# Designing a nanobody against an anti-sigma-factor antagonist

The target was an anti-sigma-factor antagonist from Anaeromyxobacter.

Target sequence: MLHLRLEHRNGALVVTPLAARLDAESAVELRTLIAGQAVGRRRVVVSLEHVATMDGSALAALISILKSMDPGAELRLARASPSVRALLARTRLDALFPTFDDEAAALGG

Starting nanobody, numbered sequentially along the chain: QVQLVESGGGLVQPGGSLRLSCVDSRSNSNYLVDNWYRQAPGKERELVAALYIDGTTKYADSVKGRFTISRDNAKNTVYLQMRDLKPEDTAVYYCNLIDISDLGEGPWGQGTQVTVSS

Structure prediction before any mutation:
């Protein structure tokens, strides 16, 4: 079971997965738990503070969440570790998900 | 060993069209993202278009409305349809396809040259 912290800040939904690994099983839970709550939001921030690793299924889940959001809405990432940032760059998902050092930066603008 | 073969480039007049193809010899068709890049002489390689596993597309601002990325899974081929070509589109075009189960940066092919004469 994937534990999440959900909070509403500055009109955005901030989601913080509390697991160190996001894999196929957690990807299903992540999509299920937050996809409906992302509907109608202009901005969702996913904080990767606790996340050490992600696999392709977890990345596909983030893409699926973004697709469920209204046109023009953004899914932003915060606090990605250096290894996760390298993964996002290698997969070119940093072009799809704007990435920020912390939640405050991701909520700005 | 993965082998990517880009083709479809050539010499074209401004305003012309070309369709680039990228054939991946792997039998796996489970890609997280299909990318087209280009590199002009003296410039860095830049992302031109991306097609994500869910069908979402992204384009560089300089090509929006003129280029279309697509995939034919039966042929394991990714296309870049280029219309209204301009001299600034002159570059070597490369594809890069990321498998969902192998997130390493895959190999780069030789690319295909597109030259838009003015």
């Amino acid at each position: 079971m994937l534990h999440l912290r959900l909070e509403h800040r500055n009109g955005a939904l901030v989601v913080t997965p509390l697991a160190a690994r996001l894999d196929a099983e957690s990807a299903v839970e992540l999509r299920t738990l937050i996809a409906g709550q992302a509907v109608g939001r202009r901005r969702v921030v996913v904080s990767l503070e606790h996340v050490a690793t992600m696999d392709g299924s977890a990345l596909a889940a983030l893409i699926s969440i973004l697709k469920s959001m209204d046109p023009g809405a953004e899914l932003r990432l915060a606090r990605a570790s250096p290894s996760v940032r390298a993964l996002l760059a290698r997969t070119r998902l940093d072009a799809l998900f704007p990435t920020f050092d912390d939640e405050a930066a991701a909520l700005g603008g | 060993q993965v082998q990517l073969v880009e083709s479809g480039g050539g010499l074209v007049q401004p305003g012309g069209s070309l369709r680039l193809s990228c054939v991946d010899s792997r039998s796996n068709s489970n890609y997280l993202v299909d990318n087209w890049y280009r590199q002009a002489p003296g410039k860095e390689r830049e992302l031109v278009a991306a097609l994500y596993i869910d069908g979402t597309t992204k384009y560089a601002d300089s090509v929006k409305g003129r280029f279309t990325i697509s995939r034919d899974n039966a042929k394991n081929t990714v296309y870049l349809q280029m219309r209204d070509l301009k001299p600034e589109d002159t570059a070597v075009y490369y594809c890069n396809l990321i498998d969902i189960s192998d997130l390493g940066e895959g190999p780069w092919g030789q690319g295909t040259q597109v030259t838009v004469s003015s």

All structures and binding outcomes described here were predicted by computation, and none was measured in the laboratory.

1. The mutation T56V, in CDR2, was computed to be favorable. Binder Thr56 had only grazed target Lys67 and Leu96, whereas valine packed against both and against Ile63. Exchanging a hydroxyl for a methyl probably suited this largely nonpolar patch. Nearby, binder Ile53 gained contact with target Ala60, while binder Asp54 lost its packing. This became the best design so far.

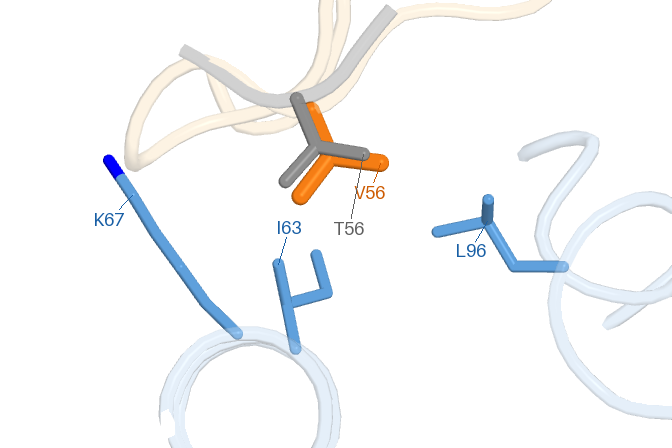
T56V beside target Ile63, Lys67 and Leu96, with the old side chain in gray, the new one in orange and target residues in blue. Only one of the repeated predictions is pictured each time, with dashes for its possible hydrogen bonds; some don't hold up in repeat predictions, and the text doesn't count them.

2. With V56T in CDR2 and L103V and G106S in CDR3, the modelled interface deteriorated. Restoring threonine undid the packing just gained at binder position 56. The shorter Val103 kept target Leu87 and a backbone hydrogen bond to Arg90, but no longer reached Asp55 or Gly56. Binder position 106 made no lasting contact in either form. Both packing losses may have contributed, and the mutations were dropped.

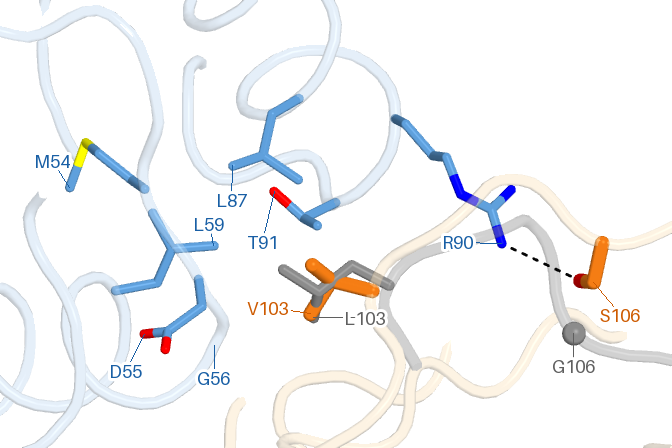
L103V and G106S, shown with target Asp55, Gly56, Leu87 and Arg90.

3. Combining K58F in CDR2 with I100F and E105P in CDR3 was computed to be strongly unfavorable. In the best design so far, binder Lys58 lay against target Ala95, Ile100 lay against Gly56, and Glu105 brushed Arg90. The new design could not be placed reliably on the target, so no contacts were available to explain the loss.

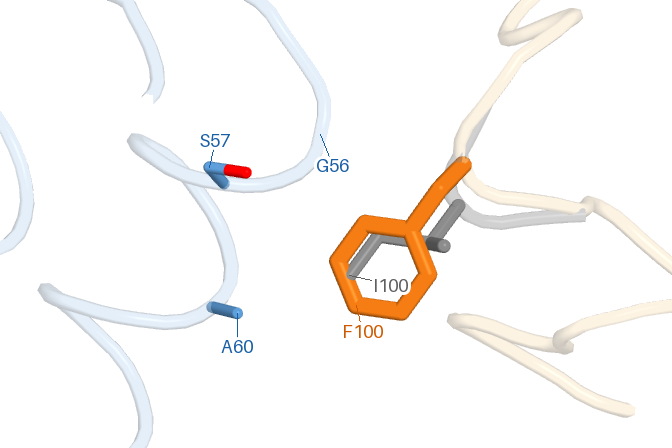
I100F near target Gly56, Ser57 and Ala60.

4. The modelled interface deteriorated sharply with L32V and V33L in CDR1 and L103Y in CDR3. Binder Leu32 had packed against target Leu59, Ala60 and Thr91, Val33 had grazed Thr91, and Leu103 had covered Asp55, Gly56 and Leu87. No dependable binding geometry emerged. Resizing the two leucines may have spoiled their fit, but the three effects could not be separated.

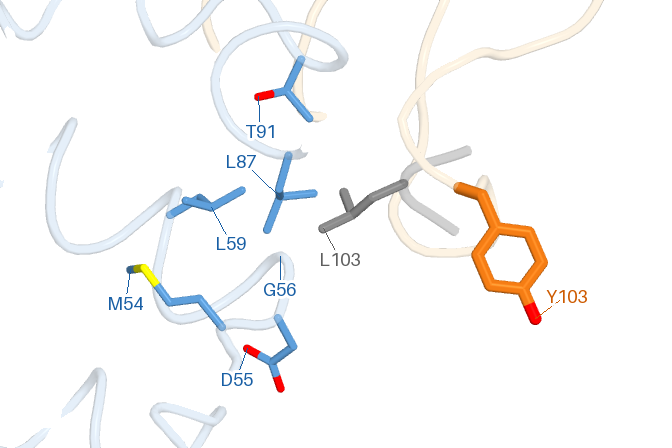
L103Y laid onto the earlier design's pose, near target Asp55, Gly56 and Leu87.

5. On its own, the CDR3 mutation I98V was computed to be unfavorable. Binder Ile98 had packed against target Thr91, whereas valine, one carbon smaller, made only glancing contact with Thr91 and Arg90. In this setting the extra carbon apparently helped reach the target, and isoleucine stayed.

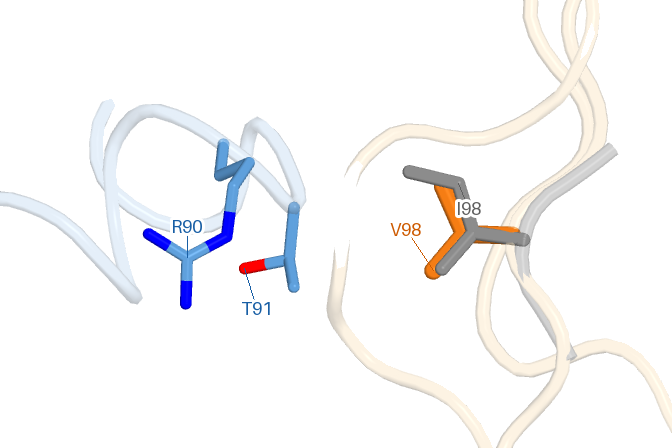
I98V beside target Arg90 and Thr91.

6. Three CDR2 mutations, Y52D, I53L and V56W, made the modelled interface deteriorate severely, leaving no credible placement. Binder Tyr52 had packed against target Ile63, Arg92, Leu93 and Leu96 and hydrogen-bonded to the Arg92 backbone. Binder Ile53 and Val56 had also rested on target Ile63. A charge in this nonpolar cluster, or crowding by tryptophan, could have been costly, though neither was tested alone.

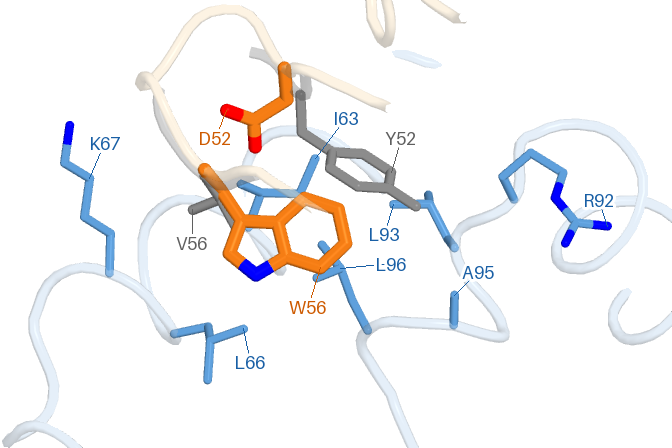
Y52D and V56W laid onto the earlier design's pose, near target Ile63, Lys67, Arg92, Leu93 and Leu96.

7. D54E in CDR2, together with I98M and L103F in CDR3, was computed to be highly unfavorable. Binder Glu54 kept the backbone hydrogen bond to target Lys67 and added packing against Ile63, Ser64 and Lys67. Binder Met98 and Phe103 touched the same target residues as their predecessors. The contacts therefore did not account for the result.

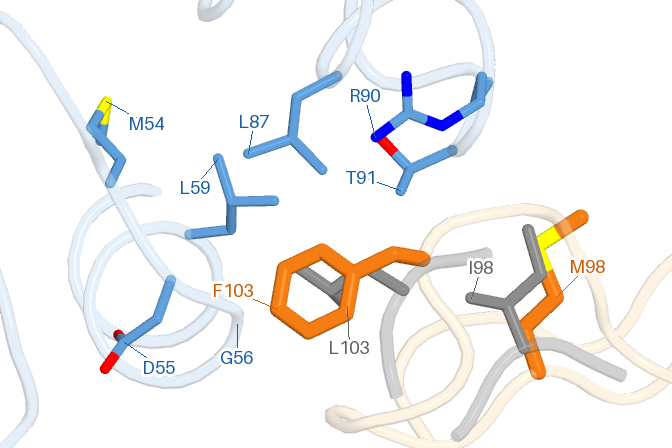
L103F and I98M among target Asp55, Gly56, Leu87, Arg90 and Thr91.

8. When I100F was made alone, the modelled interface deteriorated greatly. Binder Ile100 had rested on target Gly56, and with phenylalanine the binding geometry became uncertain. Glycine leaves the helix backbone exposed, and this version of CDR3 may have been unable to settle a rigid ring there. This mutation could have sufficed for the loss in design 3.

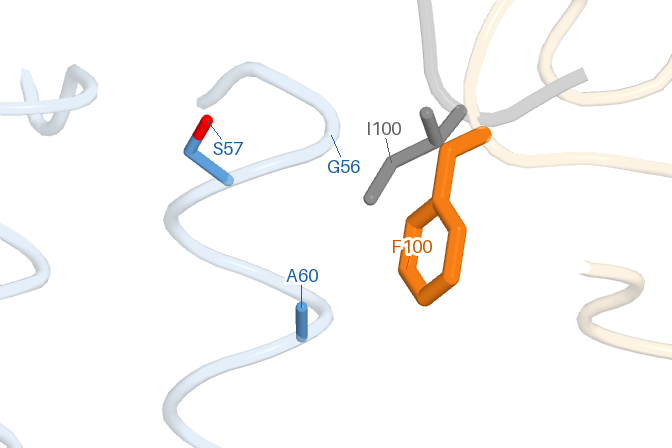
I100F with target Gly56, Ser57 and Ala60.

9. The CDR2 mutation I53L was computed to be very unfavorable. Binder Ile53 had packed against target Ala60 and Ile63, but leucine kept only Ala60. Because the two side chains are isomers, shape probably mattered more than hydrophobicity, with branching close to the backbone fitting this helix better.

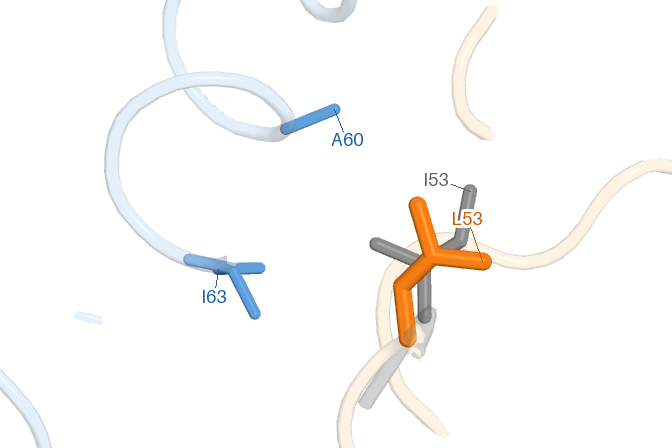
I53L beside target Ala60 and Ile63.

10. With D54E in CDR2 and G104E in CDR3, the modelled interface improved. The longer binder Glu54 reached target Ser64 while keeping its backbone hydrogen bond to Lys67. Binder Gly104 had scarcely met target Arg90, but glutamate formed a salt bridge with it, and neighboring Leu103 gained contact with target Leu59. Charge pairing was a plausible benefit, although neither mutation was isolated. Both were carried forward.

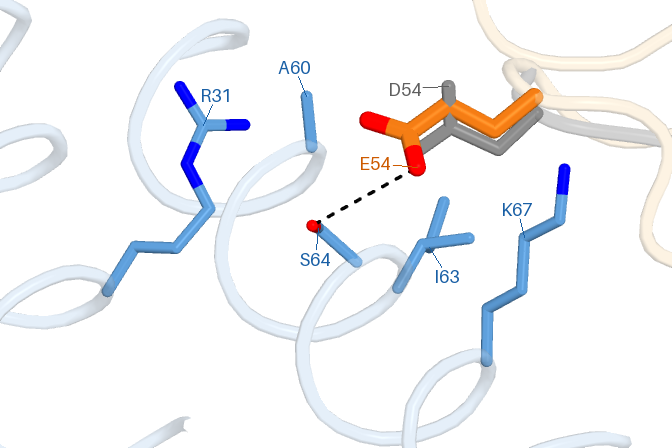
D54E near target Ile63, Ser64 and Lys67.

11. Introducing L32S, Y52F and L103M, one in each CDR, was computed to be strongly unfavorable, and the complex could not be modelled with confidence. Serine removed most of the nonpolar side chain facing target Leu59, Ala60 and Thr91. Phenylalanine lacked the hydroxyl that presumably bonded to the target Arg92 backbone, and methionine replaced a well-packed leucine with a more flexible chain. Any of these might have been responsible.

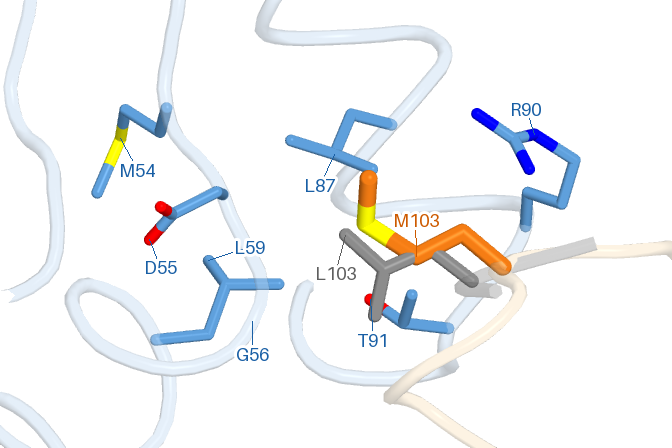
L103M among target Asp55, Gly56, Leu59, Leu87, Arg90 and Thr91.

12. The pair L32I and L103A caused the modelled interface to deteriorate markedly. Binder Ile32 kept target Leu59 but exchanged Ala60 and Thr91 for Gly56 and Ile63. Binder Ala103 retained the backbone hydrogen bond to target Arg90 yet lost all of leucine's packing against Asp55, Gly56, Leu59, Leu87 and Thr91. That hydrogen bond apparently could not compensate for the combined changes.

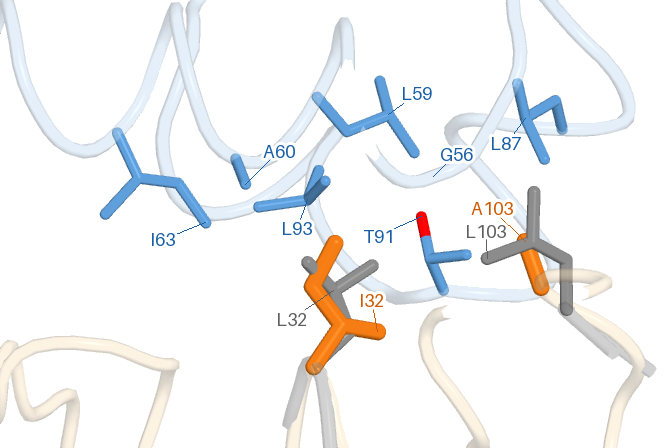
L103A and L32I near target Gly56, Leu59, Ala60, Ile63, Leu87 and Thr91.

13. L32M, V56R and I100Y, again spanning the three CDRs, were computed to be very unfavorable. Arginine put a long, charged side chain where binder Val56 had met target Ile63 and Leu96, possibly also repelling nearby Lys67. The other mutations altered the side chains facing target Leu59 and Gly56. Without a trustworthy model of the complex, the cause remained open.

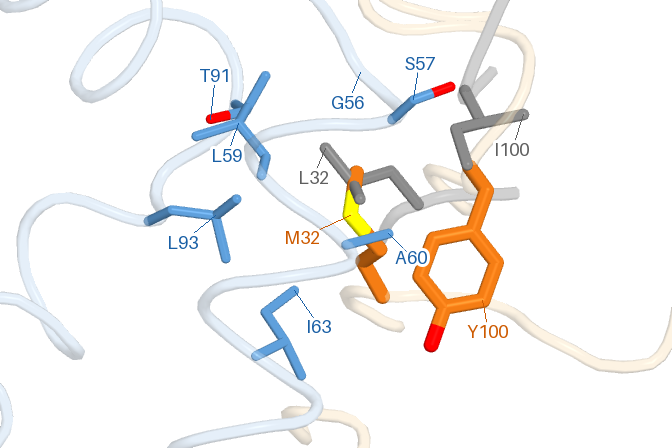
L32M and I100Y near target Gly56, Leu59, Ala60 and Thr91.

14. The modelled interface improved with Y31K in CDR1, K58F in CDR2 and E105P in CDR3. Binder Phe58 packed against target Ala95 and Pro105 against Arg90, where the old residues had made only light contact. Framework Leu47 also gained contact with target Arg92, while binder position 31 made no steady contact before or after. Nonpolar rings may have packed better than flexible, charged chains. All three mutations were kept, including two that had been part of design 3.

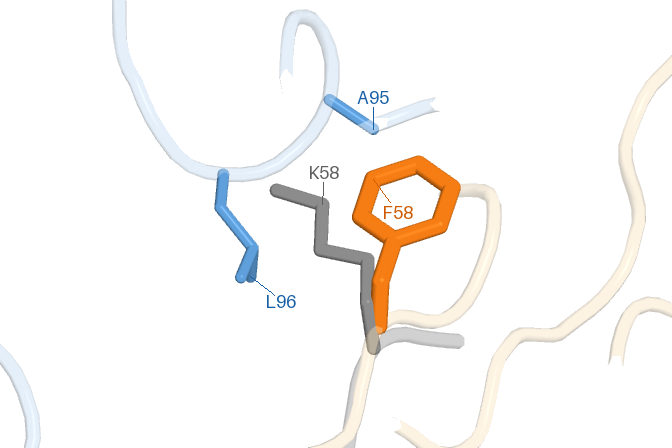
K58F beside target Ala95 and Leu96.

15. The CDR3 mutations I98V, I100F and G106S were together computed to be favorable and gave a new best design so far. Binder Val98 packed against target Thr91, Phe100 spanned Gly56 and Ala60, and Ser106 formed no lasting contact. Binder Leu32 lost target Leu59, and framework Tyr37 and Leu47 lost their packing against target Arg92. I98V and I100F had each been unfavorable alone, so their effects seemed to depend on context. The smaller valine or the intervening mutations may have let the loop accommodate the ring.

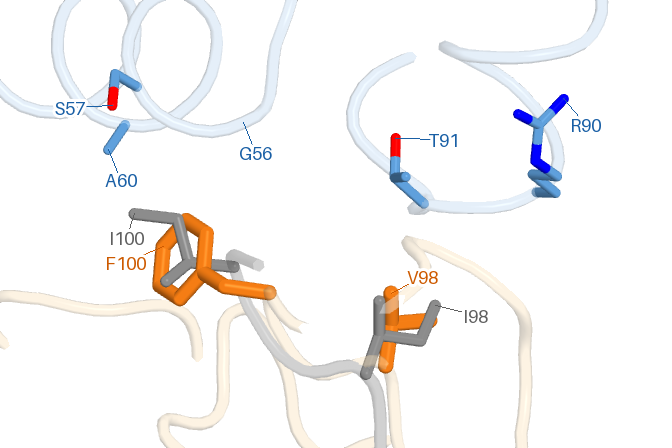
I100F and I98V with target Gly56, Ala60, Arg90 and Thr91.

16. With Y52V, V98L and F100Y, the modelled interface deteriorated substantially and the nanobody shifted on the target. Binder Val52 kept only target Leu93 from tyrosine's broad footprint and lost the hydrogen bond to Arg92. Binder Leu98 met target Arg90 instead of Thr91, Tyr100 lost Ala60, and Glu54 parted from Ser64. Removing the ring at position 52 may have loosened CDR2, though the CDR3 mutations could also have contributed.

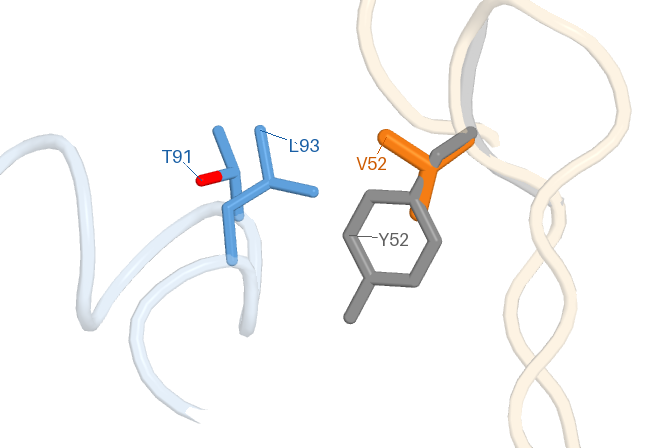
Y52V near target Thr91 and Leu93, with the old binder laid onto the new pose.

17. The combination of L32N, E104A and P105D was computed to be highly unfavorable. None of the new residues held a steady contact with the target. Binder position 32 lost target Thr91, while positions 104 and 105 lost their packing against Arg90, along with the salt bridge. Binder Leu103 also left target Gly56 and Leu87. Moving the negative charge one position along the loop did not recreate the ion pair.

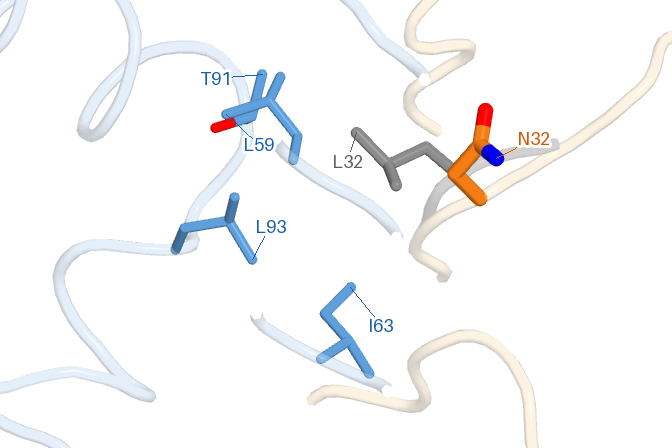
L32N near target Leu59, Ile63, Thr91 and Leu93.

18. Y52V, F58Y and V98A led the modelled interface to deteriorate steeply, again with a shifted nanobody. Binder Val52 touched target Ala60 and Ile63 but lost Arg92, Leu93 and Leu96, and neighboring Ile53 lost its packing. Binder Tyr58 met target Leu96 instead of Ala95, while Ala98 still touched Thr91. Both designs containing Y52V had moved, suggesting that the tyrosine helped fix the orientation.

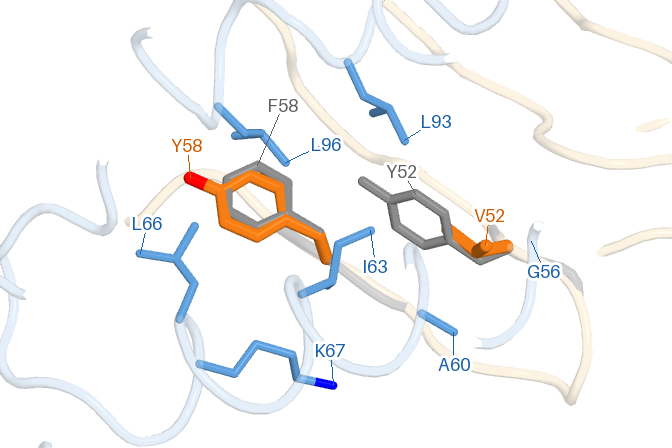
Y52V and F58Y near target Ala60, Ile63, Leu93 and Leu96, with the old binder laid onto the new pose.

Design 15 was the best overall. It had a confidently modelled interface and was predicted to be far more favorable than the start, carrying Y31K, D54E, T56V, K58F, I98V, I100F, G104E, E105P and G106S.

Final sequence: QVQLVESGGGLVQPGGSLRLSCVDSRSNSNKLVDNWYRQAPGKERELVAALYIEGVTFYADSVKGRFTISRDNAKNTVYLQMRDLKPEDTAVYYCNLVDFSDLEPSPWGQGTQVTVSS

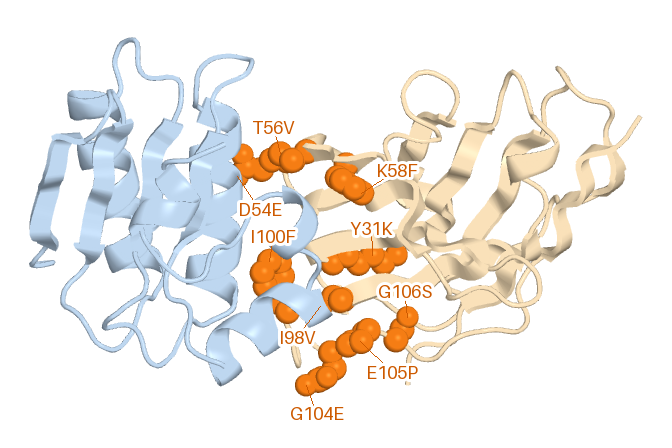
The final complex, with the target in pale blue, the binder in pale orange and side chains that differ from the start as orange spheres.

For this target, the predictions favor closely fitted nonpolar side chains with polar contacts beside them. In CDR2, they favor Tyr52 against target Ile63, Leu93 and Leu96, hydrogen-bonded to the Arg92 backbone, with beta-branched Ile53 and Val56 sharing target Ile63. Binder Glu54 at target Ser64 and Lys67, and Phe58 at Ala95, extend this patch. In CDR3, they favor Leu103 against target Gly56, Leu59 and Leu87, followed by acidic Glu104 and compact Pro105 at target Arg90. Binder Leu32 and Val98 cover target Thr91, and Phe100 covers Gly56 and Ala60.

The predictions argue against leucine at binder position 53, threonine at 56, and adding Val98 or Phe100 without the supporting mutations. Every design that replaced binder Leu32, Tyr52 or Leu103, or put a bulky residue at 56, was also computed to be unfavorable, although those mutations always came with others and the evidence against each is less direct.